Varying a minibinder against the C2 NT-type domain of YBL086C

The target was the C2 NT-type domain of YBL086C, an uncharacterized protein from Saccharomyces cerevisiae.

Target sequence: NHNSKAKRPKFLLDLQIKELVNIPQSSGYCYTKWRLKDGTGTSGHKVALDGEHQTTSTQSRGTTKHVHVQHHRAQWNYSLDKPILVKLHLDKNGRFLKKILVLDVFFEFADANSSLTSSSSPNGKVKKTTYANATALTATGNNSYSQKITGKLLLGTVDIDITEYVKEDETPTTNRFLLKHSKVNSIINVSLQLKL

Starting minibinder: NELEEEIAEAAQGAFGYMKKTSNPEDIQGAFTIVLASFSESAPDATRALARAIKQGLREGLISEEQEEYLLANLRIVALQFLSPEVVDRAFREV

Modelled complex:
């Protein structure tokens, strides 16, 4: 087909989800789910060893740990174990078609009082299917995420066109994104780099 | 219906948090997170929060003084999202 010379170059995506700031609460928990819209384009690839070991991933989604909000901030310092092999598309003019990384940022209320009242016990199965999407941790343990979670909500989202981060100098930069679909004006700090 | 359930669950979570603090910044922050997250359904979120607070009094989890305090703070935050007429209506419907 001589009408199209579209190439589908492969890039290595490195991603860090560092922190969320300007949260209107000084307690609770936050986590971020990320996904590449329409996948990586490489999930069906047979893994080829380039040298000694597998050095890339075809992971198209992930989740940070749930971290305690302190001083109106949630610090994840999340990074990928391996860079993600992503296939991008070029149009006939050599411009990248958009490739969207979606971040969904969640907030969870912590309620240590669930163990205090009998009113919480008889309906402990109250719509547990509704709570199945939330982390159901009890506040009786000694770990850092031991408090019972009483509710979850989507704080906001960010859509990032990763093709804008194809850089010649390969220097990663931290980028600050205002959450969309949220009036809390929180900002998420993310480092992005696309190579090759 | 699924949206109503999500709003109700968030309101219950916020109430569970707010009943253990008297700090107005923490209380208004909890109301703000819920109302901002459901800003396209802010009247429903206001009603759900007020219902959770009133239910807390009925269950003996908070005092009448605490209920009044929480509802006053809810009104303050709700007015940042809604007109006074809509807020008044939401409170009457609870």
């Amino acid at each position: 087909n001589h009408n199209s010379k579209a190439k589908r170059p492969k890039f290595l995506l490195d991603l860090q989800i560092k922190e969320l700031v300007n949260i209107p609460q000084s307690s609770g928990y936050c986590y971020t789910k990320w996904r590449l819209k329409d996948g990586t384009g490489t999930s069906g690839h047979k893994v080829a060893l380039d040298g000694e070991h597998q050095t890339t991933s075809t992971q198209s989604r992930g989740t940070t740990k749930h971290v305690h909000v302190q001083h109106h901030r949630a610090q994840w310092n999340y990074s990928l174990d391996k860079p993600i092999l992503v296939k991008l598309h070029l149009d006939k003019n050599g411009r990248f078609l958009k490739k969207i990384l979606v971040l969904d940022v969640f907030f969870e209320f912590a309620d240590a009082n669930s163990s205090l009242t009998s009113s919480s016990s008889p309906n402990g199965k109250v719509k547990k299917t509704t709570y199945a999407n939330a982390t159901a941790l009890t506040a009786t343990g000694n770990n850092s995420y031991s408090q019972k979670i009483t509710g979850k909500l989507l704080l906001g989202t960010v859509d990032i066109d990763i093709t804008e981060y194809v850089k010649e100098d390969e220097t990663p930069t931290t980028n600050r994104f205002l959450l969309k679909h949220s009036k809390v004006n929180s900002i998420i700090n993310v480092s992005l780099q696309l190579k090759l | 219906n699924e949206l109503e359930e999500e709003i109700a669950e968030a309101a219950q979570g916020a109430f569970g948090y707010m009943k253990k603090t008297s700090n107005p910044e923490d209380i208004q922050g909890a109301f703000t997170i819920v109302l901002a997250s459901f800003s396209e359904s802010a009247p429903d979120a206001t009603r759900a929060l007020a219902r959770a607070i009133k239910q807390g009094l009925r269950e003996g989890l908070i005092s009448e003084e605490q209920e009044e305090y929480l509802l006053a703070n809810l009104r303050i935050v709700a007015l940042q999202f809604l007109s006074p007429e809509v807020v008044d209506r939401a409170f009457r419907e609870v």

All structures and binding effects described here came from computation rather than measurement.

Replacing Asp26 with Glu in the binder's second helix was predicted to reduce affinity compared with the starting design. Asp26 had grazed the target's Gln25 and Ser26, while the longer Glu only brushed Gln25. Elsewhere, binder Glu9 gained a salt bridge to target Lys128, but binder Ile33 left target Leu153 and binder Ser37 lost its hydrogen bond to the target backbone. Those indirect losses may have outweighed the gain. The starting design remained the current lead.

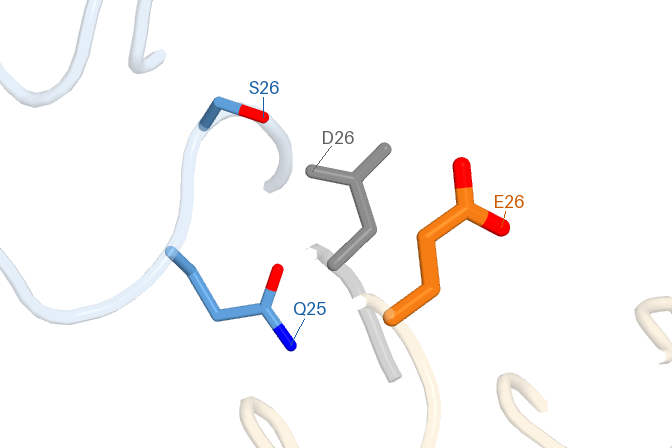
Binder Asp26 to Glu beside target Gln25 and Ser26, with the old side chain gray, the new one orange and target residues blue. Only one of the repeated predictions is pictured each time, with dashes for its possible hydrogen bonds; the text follows the consensus of the predictions, so the two can differ.

Changing Ile33 to Met, Val34 to Met and Ser37 to Ile, all in the second helix, appeared to impair modelled binding. Met33 kept the old contacts and added target Leu155, and Ile37 traded a hydrogen bond for packing against target Leu153, Leu154, Leu155 and Val184. However, binder positions 30 and 34 both lost touch with target Phe109. Loosening the hold on that ring may have cost more than the new packing returned.

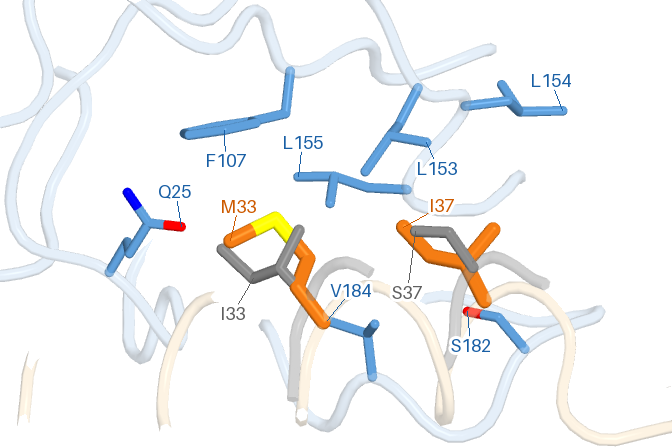
Binder Ile33 to Met and Ser37 to Ile, with target Gln25, Phe107, Leu153, Leu155 and Val184.

Next to the current lead, the variant with Glu9 to Gln, Lys19 to Asn and Gly29 to Val was predicted to bind far worse. It had no reliable bound position, so its contacts could not be read. In the lead, Glu9 had skimmed target Thr150 and Gly151, Lys19 had no steady partner, and Gly29 lay just within reach of target Pro24 and Gln25. A branched Val might have crowded that loop, though it was not tested alone.

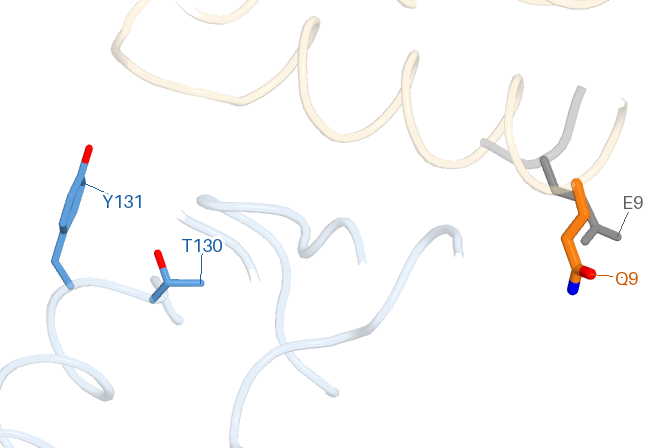
Binder Glu9 to Gln, with target Thr130 and Tyr131.

For the variant with Ala10 to Tyr and Val34 to Glu, predicted binding deteriorated sharply, and no convincing complex formed. Ala10, in the first helix, had rested on target Leu153, and Val34 on target Phe109. Either a bulky ring in place of a methyl group or a charge against a hydrophobic surface could have spoiled the fit.

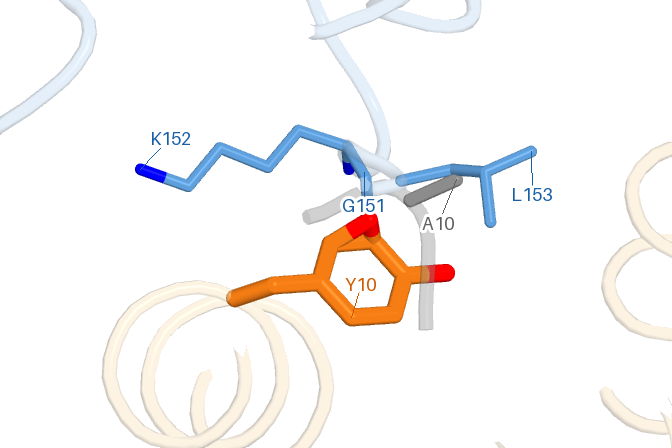
Binder Ala10 to Tyr near target Gly151, Lys152 and Leu153, with the old binder overlaid on the new pose.

Together, Tyr17 to Glu, Asp26 to Glu and Leu61 to Gln were predicted to lower affinity relative to the current lead. From the first helix, Tyr17 had packed against target Gln25 and Phe109 and hydrogen bonded to target Ser27. Glu17 bonded to both Gln25 and Ser27 and still touched Phe109, but a carboxylate was probably a poorer partner for that ring than another aromatic. Glu26 hardly reached the target, and position 61, in a binder loop, made no steady contact in either form.

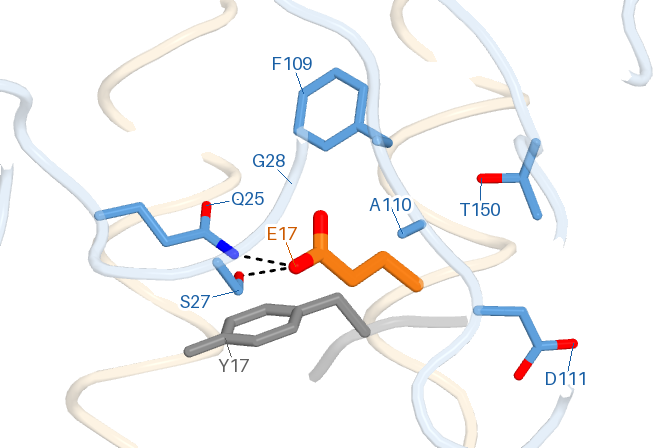
Binder Tyr17 to Glu, with target Gln25, Ser27, Phe109 and Ala110.

Pairing Asp26 to Glu with Ala36 to Gly appeared to improve computed binding. Ala36, late in the second helix, had leaned on target Lys183 and Val184. With its methyl group gone, the binder shifted and Gly36 formed a backbone-to-backbone hydrogen bond with Lys183. Glu26 made a backbone hydrogen bond to target Gln25, and binder Ile33 reached target Phe109. Since Glu26 alone had been unfavorable, the gain pointed to Gly36, which plausibly let the two backbones approach. Both replacements were carried forward in the new lead.

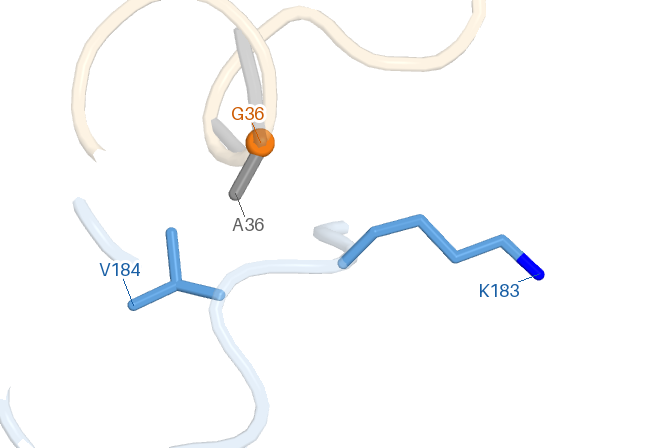
Binder Ala36 to Gly near target Lys183 and Val184, with the old binder overlaid on the new pose.

Against this lead, the Ser37 to Phe variant was modelled as binding much worse. Ser37 had made only glancing contact with the target's Leu153 to Leu155 strand and the loop around Ser182. Phe packed against Leu154, Leu155 and Ser182, but the binder moved, and its Ala10 came off target Leu153. The ring seemed too large to fit without displacing the rest of the interface.

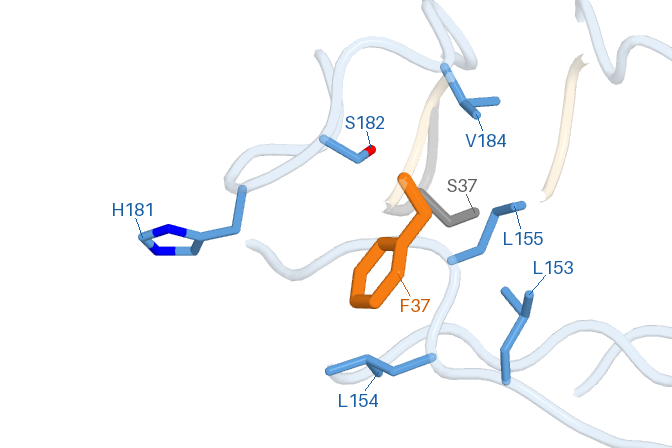
Binder Ser37 to Phe, with target Leu153, Leu154, Leu155, Ser182 and Val184.

With Val34 to Ile, predicted binding persisted roughly unchanged. Both branched, hydrophobic side chains lay against target Phe109, which suggested that the site could absorb one extra carbon. The binder shifted, gaining contacts with target Ser118 and Ala139 while losing others with target Thr150 and Leu153. The current lead kept Val34.

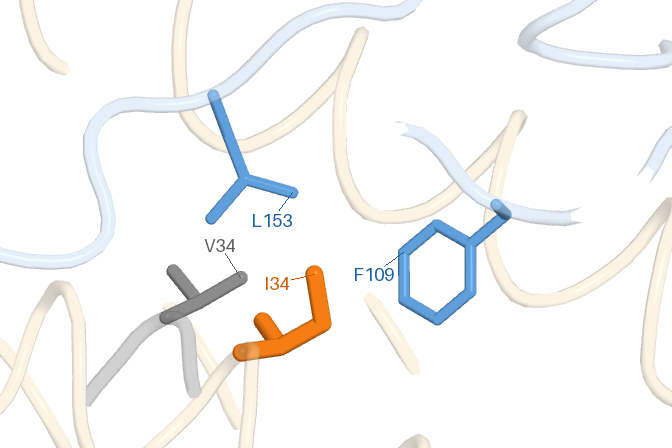
Binder Val34 to Ile, with target Phe109 and Leu153.

Tyr17 to Thr plus Val34 to Glu was predicted to reduce affinity greatly compared with the current lead. The binder could no longer be placed with confidence. Both original residues had covered target Phe109, so shortening one and charging the other probably stripped that ring of its nonpolar partners. Glu34 had now featured in two large losses, although never by itself.

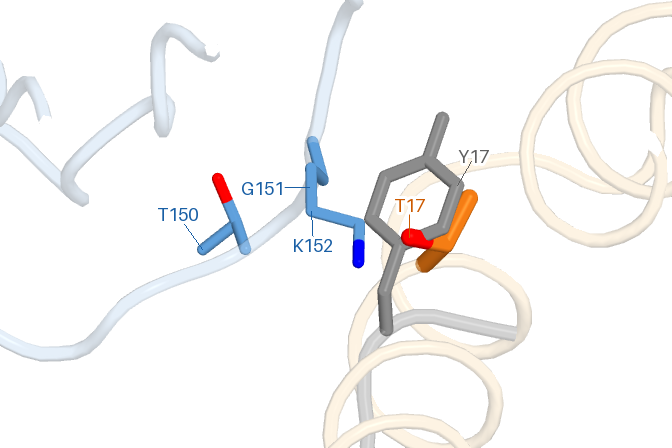
Binder Tyr17 to Thr near target Thr150, Gly151 and Lys152, with the old binder overlaid on the new pose.

Tyr17 to Phe appeared to strengthen modelled binding. Removing the hydroxyl ended the hydrogen bond to target Ser27, but the ring stayed against target Gln25 and Phe109 as the binder resettled, and binder Lys20 moved from target Ala112 to Asp111. The ring therefore seemed to be the useful part of Tyr. A hydroxyl must shed water to enter an interface, and its hydrogen bond does not always repay that cost. This variant became the current lead.

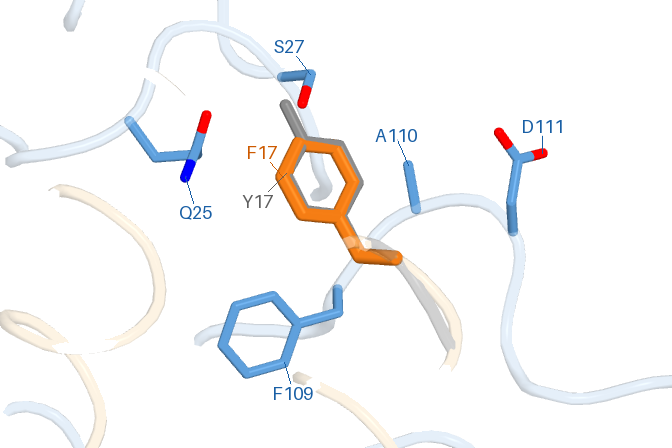
Binder Tyr17 to Phe near target Gln25, Ser27 and Phe109, with the old binder overlaid on the new pose.

Beside the current lead, the Glu26 to Arg variant was expected to bind far worse, and it yielded no dependable bound structure. Glu26 had hydrogen bonded to target Gln25 through its backbone, which Arg could also have supplied, so that contact did not explain the result. The reversed charge and the extra length were both possible causes.

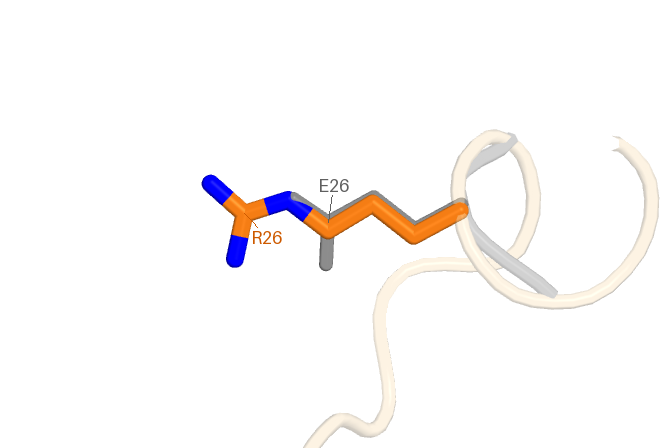
Binder Glu26 to Arg, with the old binder overlaid on the new pose and no target residue near enough to draw.

For the variant with Ile33 to Phe and Ser39 to Glu, computed binding fell steeply, leaving the binder's position uncertain. Ile33 had nestled among target Pro24, Gln25, Phe107, Phe109 and Leu153, where a rigid ring may not have fitted. Ser39, in the loop after the second helix, had touched target Lys183. Glu might have suited that positive neighbor, making Phe33 the likelier cause, but the two were not separated.

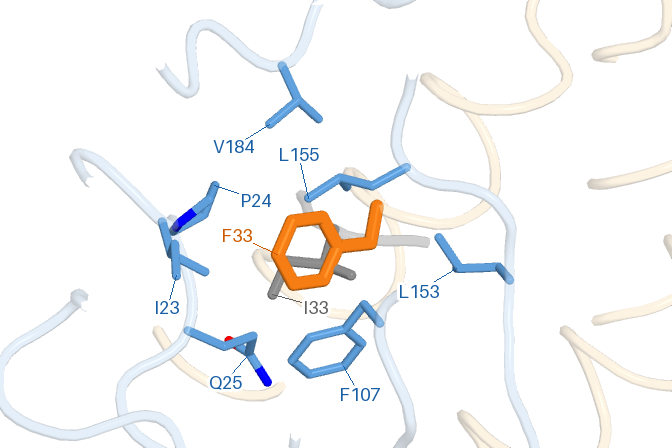
Binder Ile33 to Phe, with target Pro24, Gln25, Phe107, Leu153 and Leu155.

The combination of Ala10 to Trp, Lys20 to Tyr and Gly36 to Leu was predicted to leave affinity far below that of the current lead. No trustworthy complex emerged. The original residues had met target Leu153, Asp111 and Lys183, respectively. Trp10 may have been too bulky beside Leu153, and Leu36 may have blocked the close backbone approach that Gly allowed.

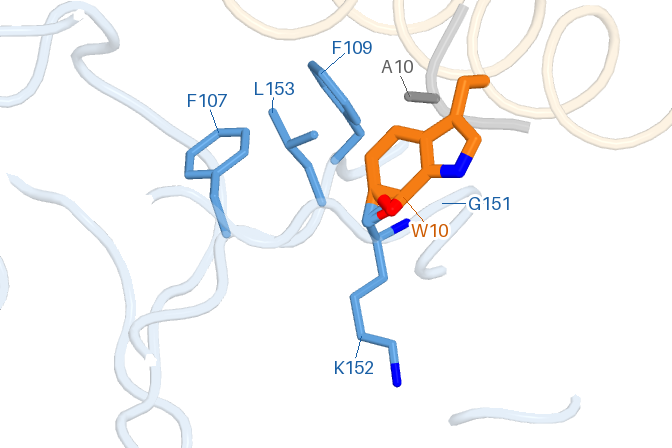
Binder Ala10 to Trp, with target Phe107, Phe109, Gly151 and Leu153.

Ala10 to Gln with Glu26 to Phe appeared to impair predicted binding severely. Ala10's packing against target Leu153 and Glu26's backbone bond to target Gln25 gave way to an arrangement too uncertain to interpret. The result was consistent with limited room at binder position 10, but a hydrophobic ring beside the target's polar loop could equally have been responsible.

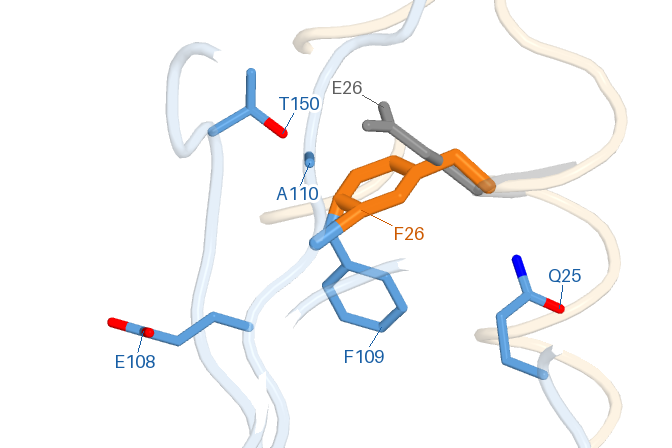
Binder Glu26 to Phe near target Gln25, Glu108 and Phe109, with the old binder overlaid on the new pose.

Relative to the current lead, the Ala14 to Met variant was computed to bind much worse. This first-helix position touched target Phe109 in both forms. With Met there, however, binder Phe17 lost target Gln25, and binder Ile33 lost target Phe109 and Leu153. The longer side chain probably acted as a wedge, and new contacts with target Tyr131 and Tyr145 did not compensate.

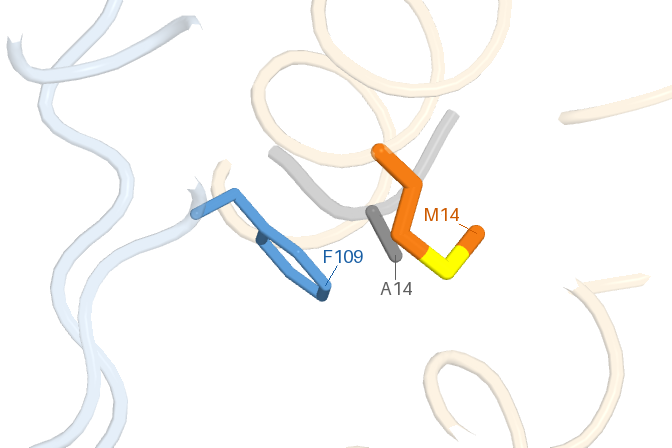
Binder Ala14 to Met near target Phe109, with the old binder overlaid on the new pose.

For the variant with Lys20 to Asn, Asn23 to Asp and Ser37 to Val, predicted binding improved. Where Lys20 had simply rested on target Asp111, Asn20 hydrogen bonded to it and touched target Asn113, while binder Lys19 formed a salt bridge with Asp111. Val37 packed against target Leu153 and Leu155, which Ser had only grazed, plausibly adding hydrophobic surface without the bulk of Phe. Loop position 23 had no steady contact before or after. Some contacts were lost, including binder Ala10's with Leu153, and no single replacement could be credited. All three passed into the current lead.

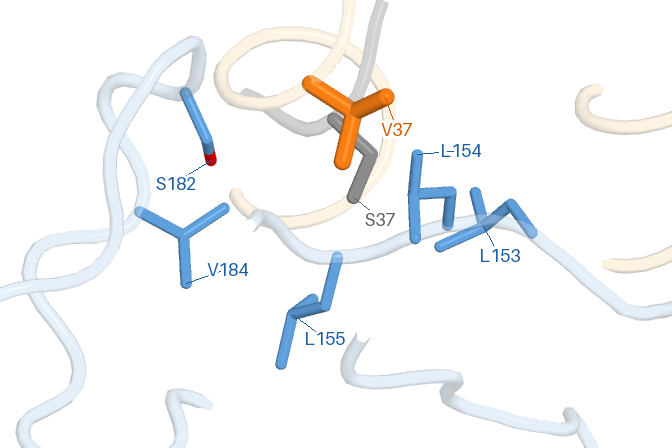
Binder Ser37 to Val, with target Leu153, Leu154, Leu155 and Val184.

Gly13 to Gln with Ile33 to Leu was predicted to weaken affinity compared with that lead. Gly13, in the first helix, had made a backbone hydrogen bond to target Thr150. Gln instead packed against target Phe109 and Gly151 and bonded to the backbone of target Lys152. Leu33 kept most of Ile's partners but lost target Leu153, and the salt bridge from binder Lys19 to target Asp111 disappeared. Added bulk at 13 or altered branching at 33 may have loosened the fit, and neither was kept.

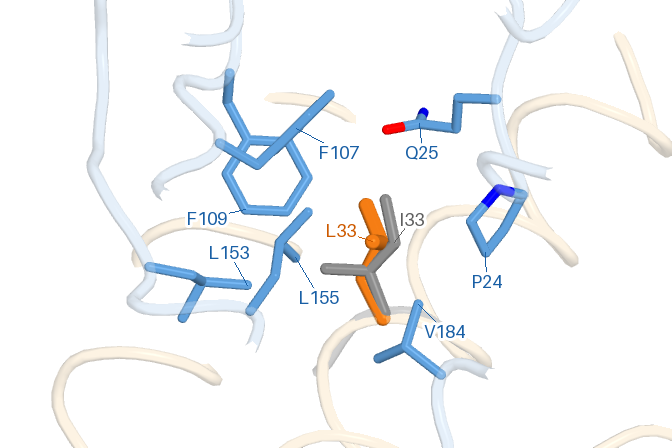
Binder Ile33 to Leu, with target Pro24, Gln25, Phe107, Phe109 and Leu153.

The best design overall carried Tyr17 to Phe, Lys20 to Asn, Asn23 to Asp, Asp26 to Glu, Ala36 to Gly and Ser37 to Val. It was predicted to bind far better than the starting design, with a confidently modelled interface.

Best design: NELEEEIAEAAQGAFGFMKNTSDPEEIQGAFTIVLGVFSESAPDATRALARAIKQGLREGLISEEQEEYLLANLRIVALQFLSPEVVDRAFREV

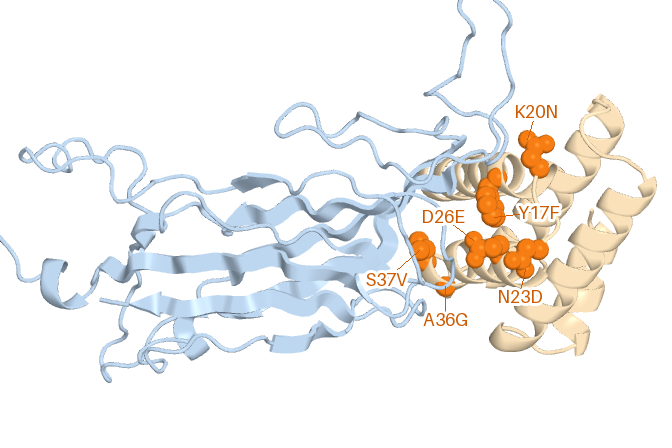
The whole final complex, with the target pale blue, the binder pale orange and side chains that differ from the start as orange spheres.

Taken together, the predictions favored a close-fitting hydrophobic face around the target's Phe109, built from binder Ala14, Phe17, Ala30, Ile33 and Val34. Position 17 did best with an aromatic ring lacking a hydroxyl, position 14 with a small side chain, and position 34 with Val or Ile. Binder Ile33 spanned the target's Pro24 loop and its hydrophobic strands, and a compact Val at 37 extended that packing to target Leu155.

Around this core, the favored design made polar contacts. Binder Gly36 and Gly13 used their backbones to bond to target Lys183 and Thr150, and binder Lys19 and Asn20 engaged target Asp111. In the final model, binder Glu26 hydrogen bonded to target Ser26 and Ser27, although Glu had not helped when introduced alone.

The clearest things to avoid, each tested singly, were Met at binder position 14, Arg at 26 and Phe at 37. Combined replacements also cautioned against bulk at 10, 29, 33 and 36, and against negative charge at 17 and 34. Above all, the predictions favored side chains sized to keep both helices seated over larger ones that added contacts at their neighbors' expense.